Client: The target is the RNA-binding protein KhpA from Bacillota, or possibly one domain of it: MQDLVQFIVTNLADDAENIDVELIENDNNSEIIITAPKSEIGKIIGKQGRIAKAIRTLVKAGGSKTGKRYVVTINEK

The starting design is an 87-residue minibinder: NNNNVTKKEVEKAKKDVAKLIDSLFDLLGSSVKELEELAKAFSKMGRKLRKMLKEASDDLKDDIIDIMVQRMLAYAHLKEIIKKKKQ

Predicted starting complex, target first:
């Protein structure tokens, strides 16, 4: 799941090297944390939040195949 | 103003794209041939969604665009998987 989110971010960003994707395992939910500089955040969220919504939809679909729930958090550096 | 696209048709397209995304995750370990057939289905859906967007009333366009973005990101991932398996 982390690799999927990393691939998406790499394709959306102009400077993907400054964007961090971290997976934190929790008992009930795992957390995928995207940390990006202010200049890249808008590209990851997308107009009206469409990209962030699509990322969450894809992560939900993949997680359901393994019985895992993922929460996607997008932070500014 | 073109109202030939209904809310029912948009909901069907949403379900069809969800099925393609589910197939992507079911087939991650599959052969290149199987993944390429899935890619053809993603491409066909992309053309259908673009036509729907052009023909839909303004109140439906946001829903269609949401579906298009989901398909686009999943399709990009599928193409990368195929590229890596051919290496």
């Amino acid at each position: 799941m982390q690799d999927l989110v990393q691939f998406i971010v790499t394709n959306l960003a102009d400077d993907a090297e400054n964007i961090d994707v971290e997976l934190i395992e929790n008992d009930n939910n795992s957390e995928i944390i995207i940390t990006a500089p202010k200049s890249e955040i808008g590209k990851i969220i997308g107009k009206q939040g469409r990209i962030a919504k699509a990322i969450r939809t894809l992560v939900k679909a993949g997680g359901s195949k393994t019985g895992k729930r993922y929460v996607v958090t997008i932070n500014e550096k | 103003n073109n109202n030939n696209v209904t809310k029912k048709e948009v909901e069907k397209a949403k379900k069809d794209v969800a099925k393609l995304i589910d197939s992507l995750f079911d087939l991650l370990g599959s052969s290149v041939k199987e993944l390429e057939e899935l890619a053809k289905a993603f491409s066909k859906m992309g053309r259908k969604l673009r036509k729907m967007l052009k023909e839909a009333s303004d109140d439906l366009k946001d829903d269609i665009i949401d579906i298009m973005v989901q398909r686009m990101l999943a399709y990009a991932h599928l193409k990368e998987i195929i590229k890596k398996k051919k290496q």

How does it sit on the target?

Consultant: All the structures and binding outcomes here come from computation rather than measurement. The binder uses helices 1 and 3 to cover a helical face of KhpA. On helix 1, I21 and F25 meet a nonpolar patch around target L58, while D22 and D26 form salt bridges with target K65. Helix 3 runs from D62 and D66, beside the target's basic R50 and K53, through V69, Q70 and L73, to A76, H77 and E80 around target F7.

Client: What does D66->W do to the binder?

Consultant: It is predicted to destabilize the complex severely. Binder D66 forms salt bridges with target R50 and K53, whereas the variant has no reliable placement. Trading that negative charge for a bulky neutral ring probably removes an anchor. The starting design remains the parent sequence.

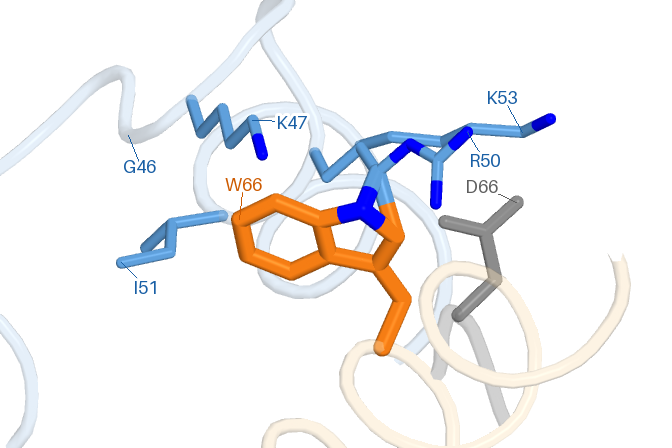
D66->W near target G46, K47, R50, I51 and K53, with the old side chain gray, the new one orange and target residues blue. Dashes in these pictures mark polar contacts in a single prediction; a bond that most other predictions lack is treated as absent in the text.

Client: And I65->A + A76->M, both on helix 3?

Consultant: Together they are predicted to stabilize the complex, and this variant becomes the parent sequence. A65 still touches target R50, while M76 keeps the contact with target F7 and reaches N11. Elsewhere, binder D66 gains packing against target R50 and binder V69 against target A54, while binder H77 leaves target F7. Methionine's reach may help, but neither change is assessed alone.

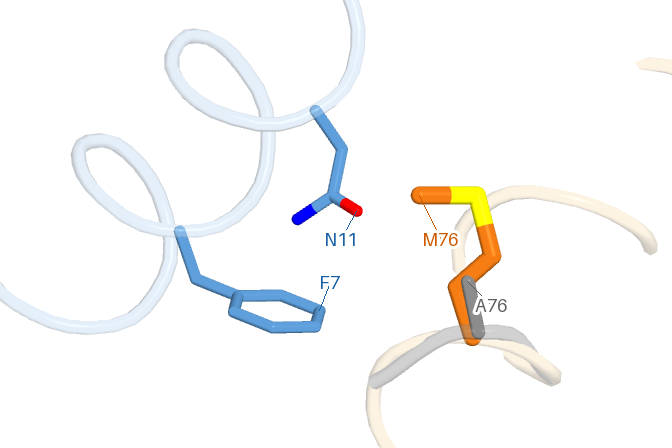
A76->M beside target F7 and N11.

Client: How does D62->Y fare?

Consultant: This change is predicted to destabilize the complex and is not kept. Tyrosine rests against Q48 in a target loop but gives up aspartate's salt bridge to target R50, apparently a poor exchange.

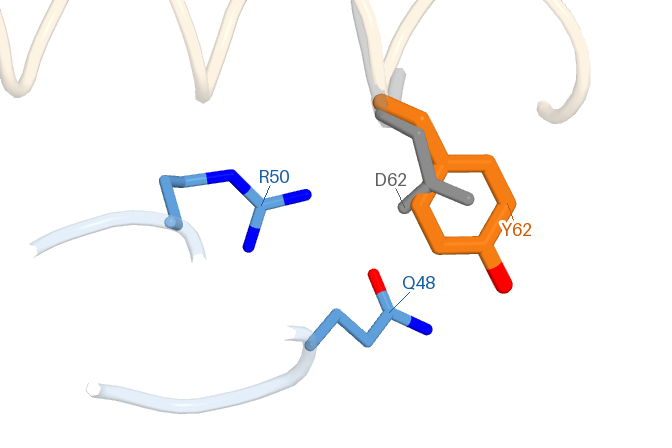
D62->Y with target Q48 and R50.

Client: What about F25->W, on helix 1?

Consultant: Tryptophan is predicted to destabilize the complex, so F25 stays. Phenylalanine lies against target L4, L58, A61, G62 and K65. The larger ring adds target M1 and replaces packing on L58 with a hydrogen bond to its backbone. Close nonpolar fit seems to matter more than those additions.

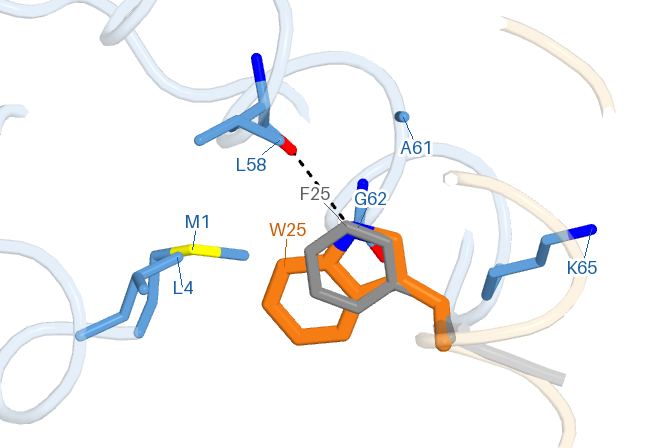
F25->W among target M1, L4, L58, A61, G62 and K65.

Client: And F25->I?

Consultant: That is predicted to destabilize the complex greatly, and the parent sequence stands. The variant's position on the target is uncertain. A shorter, branched side chain presumably cannot span the patch from target L4 to K65 as the flat ring does.

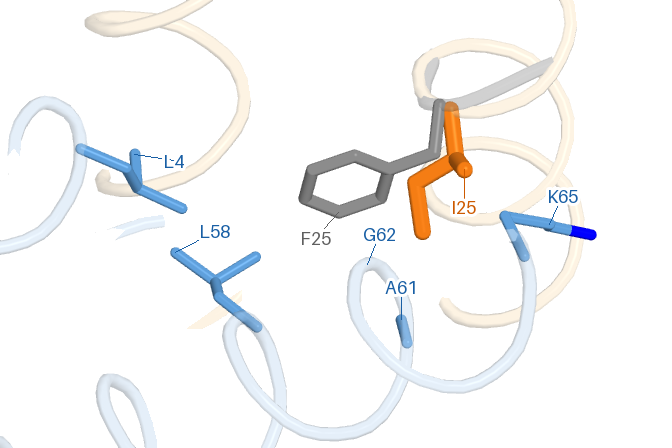
F25->I overlaid on the parent pose, with target L4, L58, A61, G62 and K65.

Client: What happens with L73->M, on helix 3?

Consultant: It is predicted to destabilize the complex sharply and is set aside. In the parent sequence, L73 nestles among target I8, A54, I55 and L58; with methionine, no dependable arrangement emerges. Both residues are hydrophobic, which suggests that shape matters here.

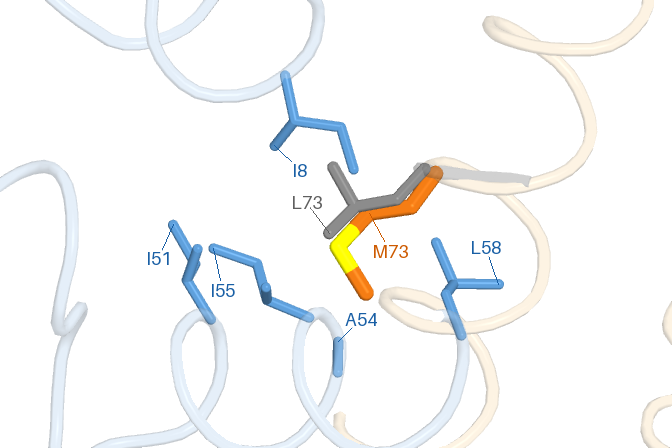
L73->M overlaid on the parent pose, with target I8, I51, A54, I55 and L58.

Client: How about D66->M?

Consultant: Methionine here is predicted to strongly destabilize the complex, so D66 remains. It cannot form aspartate's salt bridges to target R50 and K53, and the binding mode is unresolved. Since a flexible chain fares poorly just as tryptophan does, lost charge is a likelier cause than bulk alone.

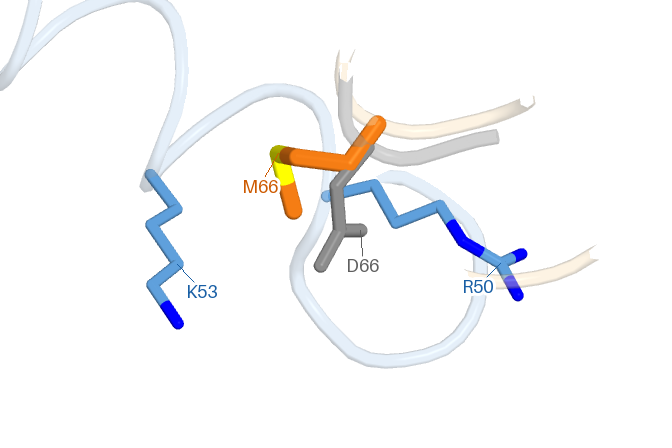
D66->M beside target R50 and K53.

Client: What does L73->V give?

Consultant: A variant that is predicted to destabilize the complex markedly and is not carried forward. It cannot be placed with confidence. Valine is a carbon shorter than leucine and may fill the hollow between target I8 and L58 less well.

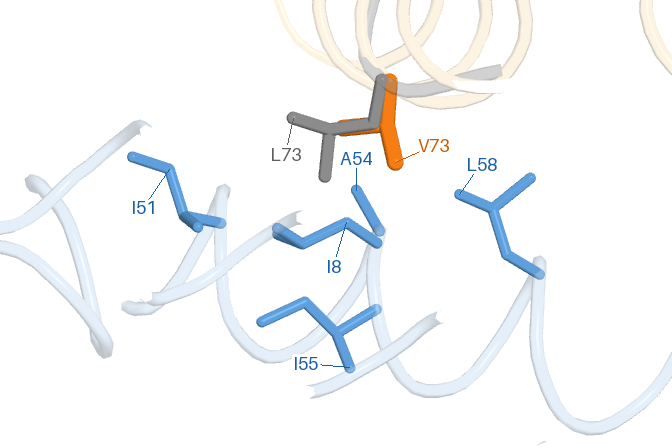
L73->V overlaid on the parent pose, with target I8, I51, A54, I55 and L58.

Client: And L73->I?

Consultant: Isoleucine, too, is predicted to destabilize the complex severely, so leucine stays. There are no trustworthy new contacts to compare. The two residues are the same size, so branching nearer the backbone may fit this nonpolar site, or the binder's helix, less comfortably.

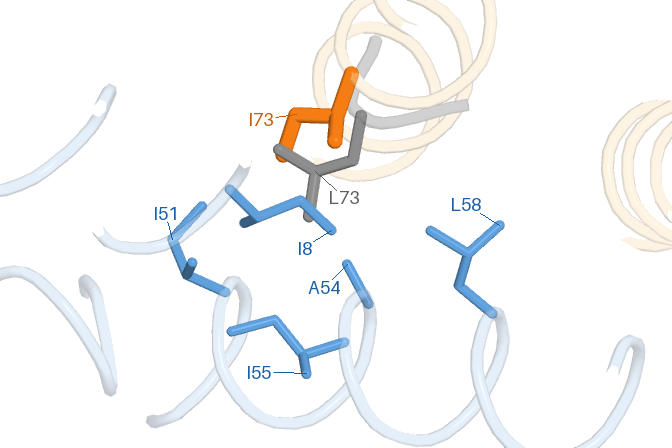
L73->I among target I8, I51, A54, I55 and L58.

Client: What about L73->Y?

Consultant: It is predicted to destabilize the complex by a wide margin and is dropped. No convincing bound structure results. A large ring with a polar hydroxyl plausibly crowds the space that leucine occupies against target I8 and A54.

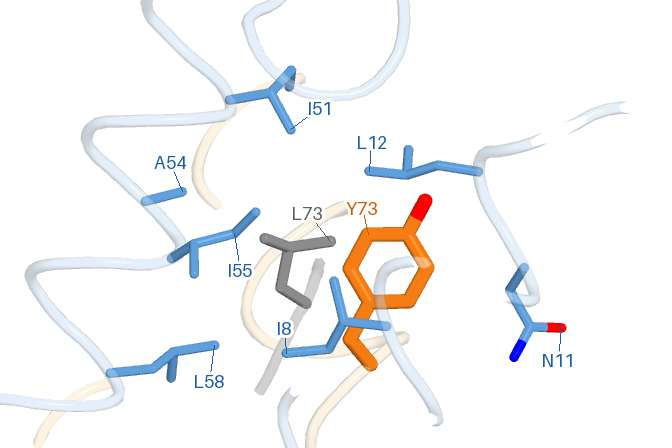
L73->Y with target I8, N11, L12, I51, A54, I55 and L58.

Client: How does D26->L + D66->P compare?

Consultant: The pair is predicted to greatly destabilize the complex, leaving the parent sequence unchanged. The variant lacks a settled position. It removes the acids that pair with target K65, R50 and K53, and proline may also distort helix 3. The two changes' contributions cannot be separated.

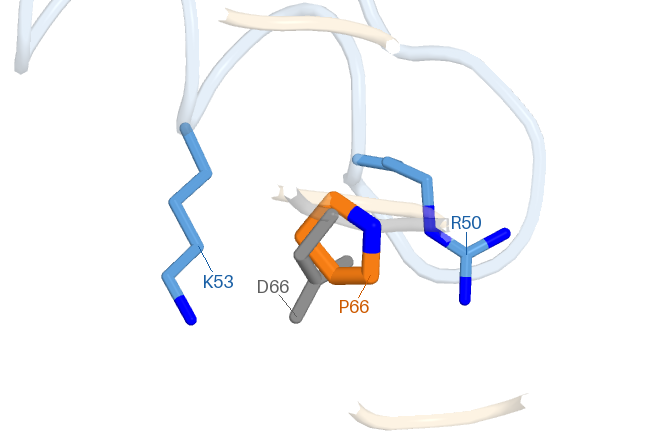
D66->P overlaid on the parent pose, with target R50 and K53.

Client: What does E80->H do?

Consultant: It is predicted to stabilize the complex and joins the parent sequence. Both residues, late in helix 3, touch target F7, and binder D66 loses some packing on target R50, so the contacts do not explain the gain. A largely neutral ring may simply suit an aromatic neighbor better than a carboxylate does.

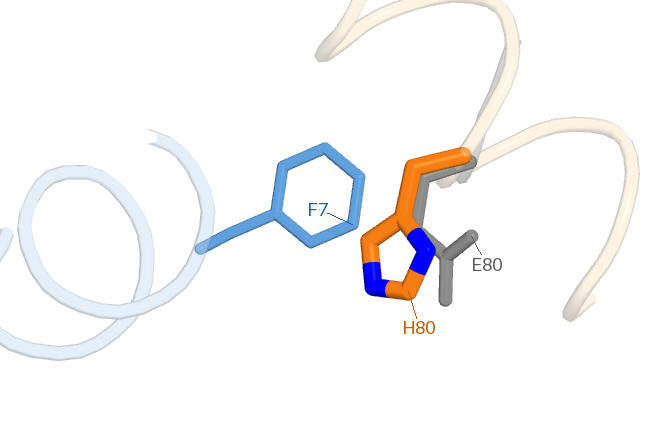
E80->H beside target F7.

Client: And D62->E + D66->Y?

Consultant: This combination is predicted to destabilize the complex heavily and is not adopted. The binder sits differently. E62 retains a salt bridge to target R50, packs against target G46, K47, R50 and I51, and hydrogen-bonds to the K47 backbone. Y66 lies against target R50 and A54 without aspartate's salt bridges. That fits a need for charge at binder position 66, although either change could contribute.

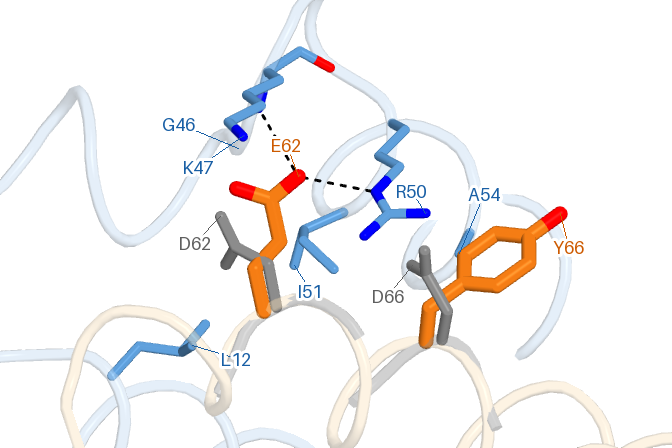
D62->E + D66->Y with the parent binder overlaid on the variant's pose, near target L12, G46, K47, R50, I51 and A54.

Client: What about F25->S + A74->I?

Consultant: These changes are predicted to destabilize the complex drastically, and neither is kept. No reliable interface emerges. Small, polar serine probably leaves F25's hydrophobic patch uncovered. A74, on helix 3, only grazes target L58, and the effect of enlarging it alone is unknown.

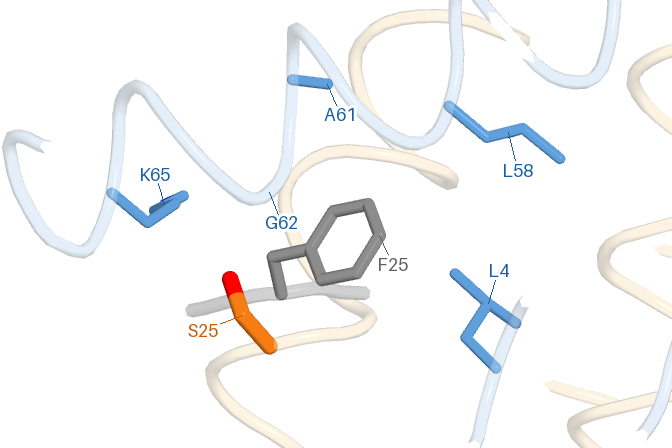
F25->S among target L4, L58, A61, G62 and K65.

Client: How does H77->Y fare?

Consultant: Tyrosine is predicted to stabilize the complex, and the parent sequence takes it up. H77 in the parent touches only target L4, whereas Y77 reaches both L4 and F7. The longer aromatic side chain probably covers this nonpolar surface better, even though binder L73 loses contact with target L58.

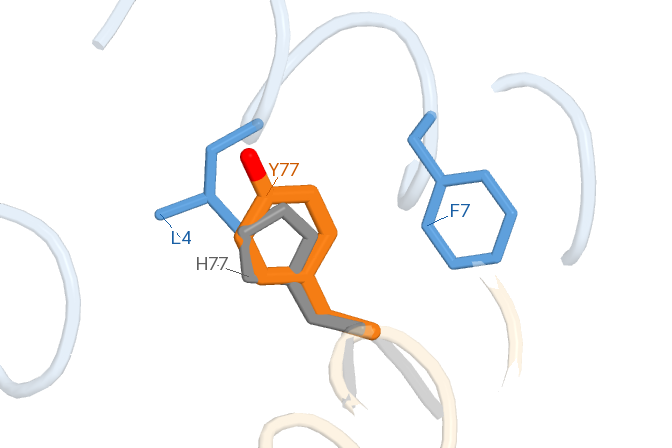
H77->Y beside target L4 and F7.

Client: What does L73->V do in this parent sequence?

Consultant: It is again predicted to destabilize the complex, though less steeply than before, and L73 stays. Leucine now touches target I8 and A54; valine touches both plus L58. However, binder M76 and Y77 lose target F7, and binder D22 loses packing on target K65. Accommodating valine may shift the binder at the expense of those contacts.

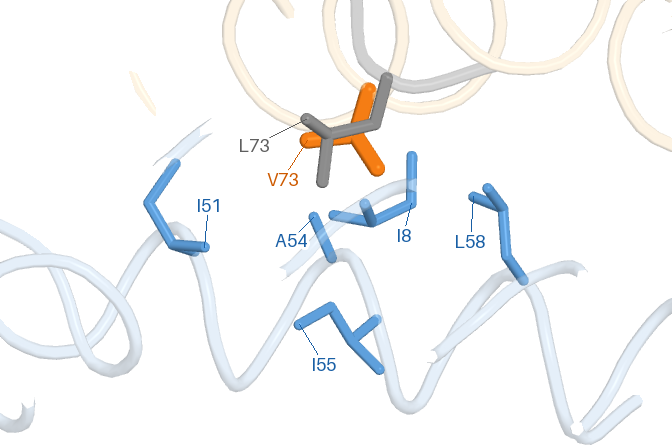
L73->V among target I8, I51, A54, I55 and L58.

Client: And Y77->M?

Consultant: This change is predicted to strongly destabilize the complex, so Y77 is retained. Methionine keeps target L4 but trades F7 for I8 and L58. Binder L73 gains target I55 and L58, while binder F25 loses target L4 and binder M76 loses target F7. The added aliphatic packing apparently cannot replace coverage of the target's aromatic ring.

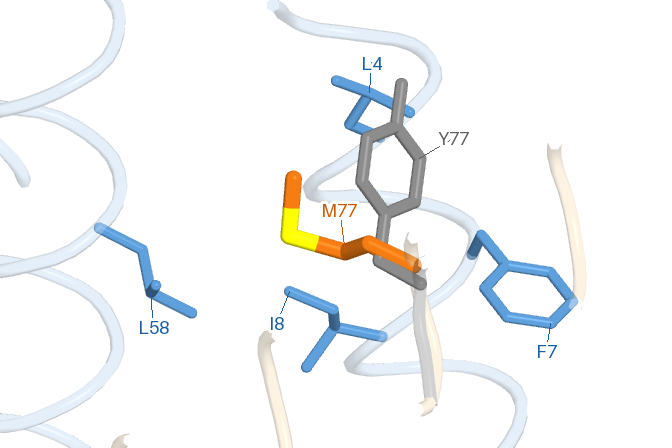
Y77->M with target L4, F7, I8 and L58.

Client: Which variant ranks highest overall?

Consultant: The one carrying I65->A + A76->M + H77->Y + E80->H. Relative to the start, this set is predicted to stabilize the complex greatly, with a confidently modelled interface.

Its sequence is: NNNNVTKKEVEKAKKDVAKLIDSLFDLLGSSVKELEELAKAFSKMGRKLRKMLKEASDDLKDDIADIMVQRMLAYMYLKHIIKKKKQ

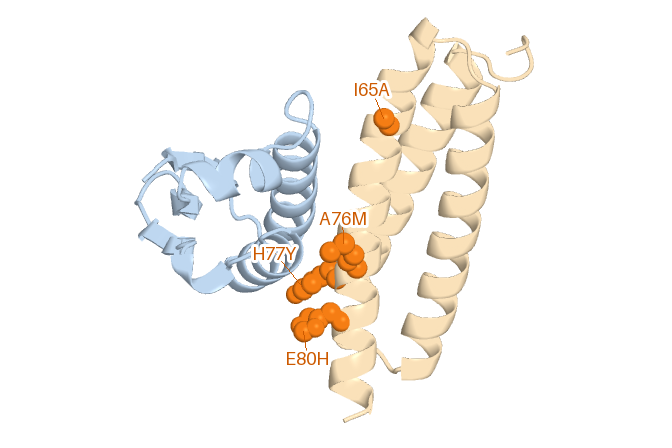
The whole final complex, with the target pale blue, the binder pale orange and side chains that differ from the start as orange spheres.

Client: So what does this target want from a binder?

Consultant: The predictions favor a closely fitted hydrophobic center flanked by acids. In the center, they prefer phenylalanine at binder position 25 and leucine at 73, with I21, V69 and Q70 packing alongside. On the flanks, binder D62 pairs with target R50 and binder D66 with target R50 and K53. Binder D22 and D26 pair with target K65, though neither is changed alone.

Around target L4, F7 and N11, the predictions favor sizeable nonpolar or aromatic side chains on the binder: tyrosine at 77, histidine at 80 and methionine at 76, the last assessed only together with alanine at 65.

They argue against removing the charge at 62 or 66, enlarging or shrinking F25, replacing L73 even with similar hydrophobic residues, and gaining contacts elsewhere at the cost of those with target F7.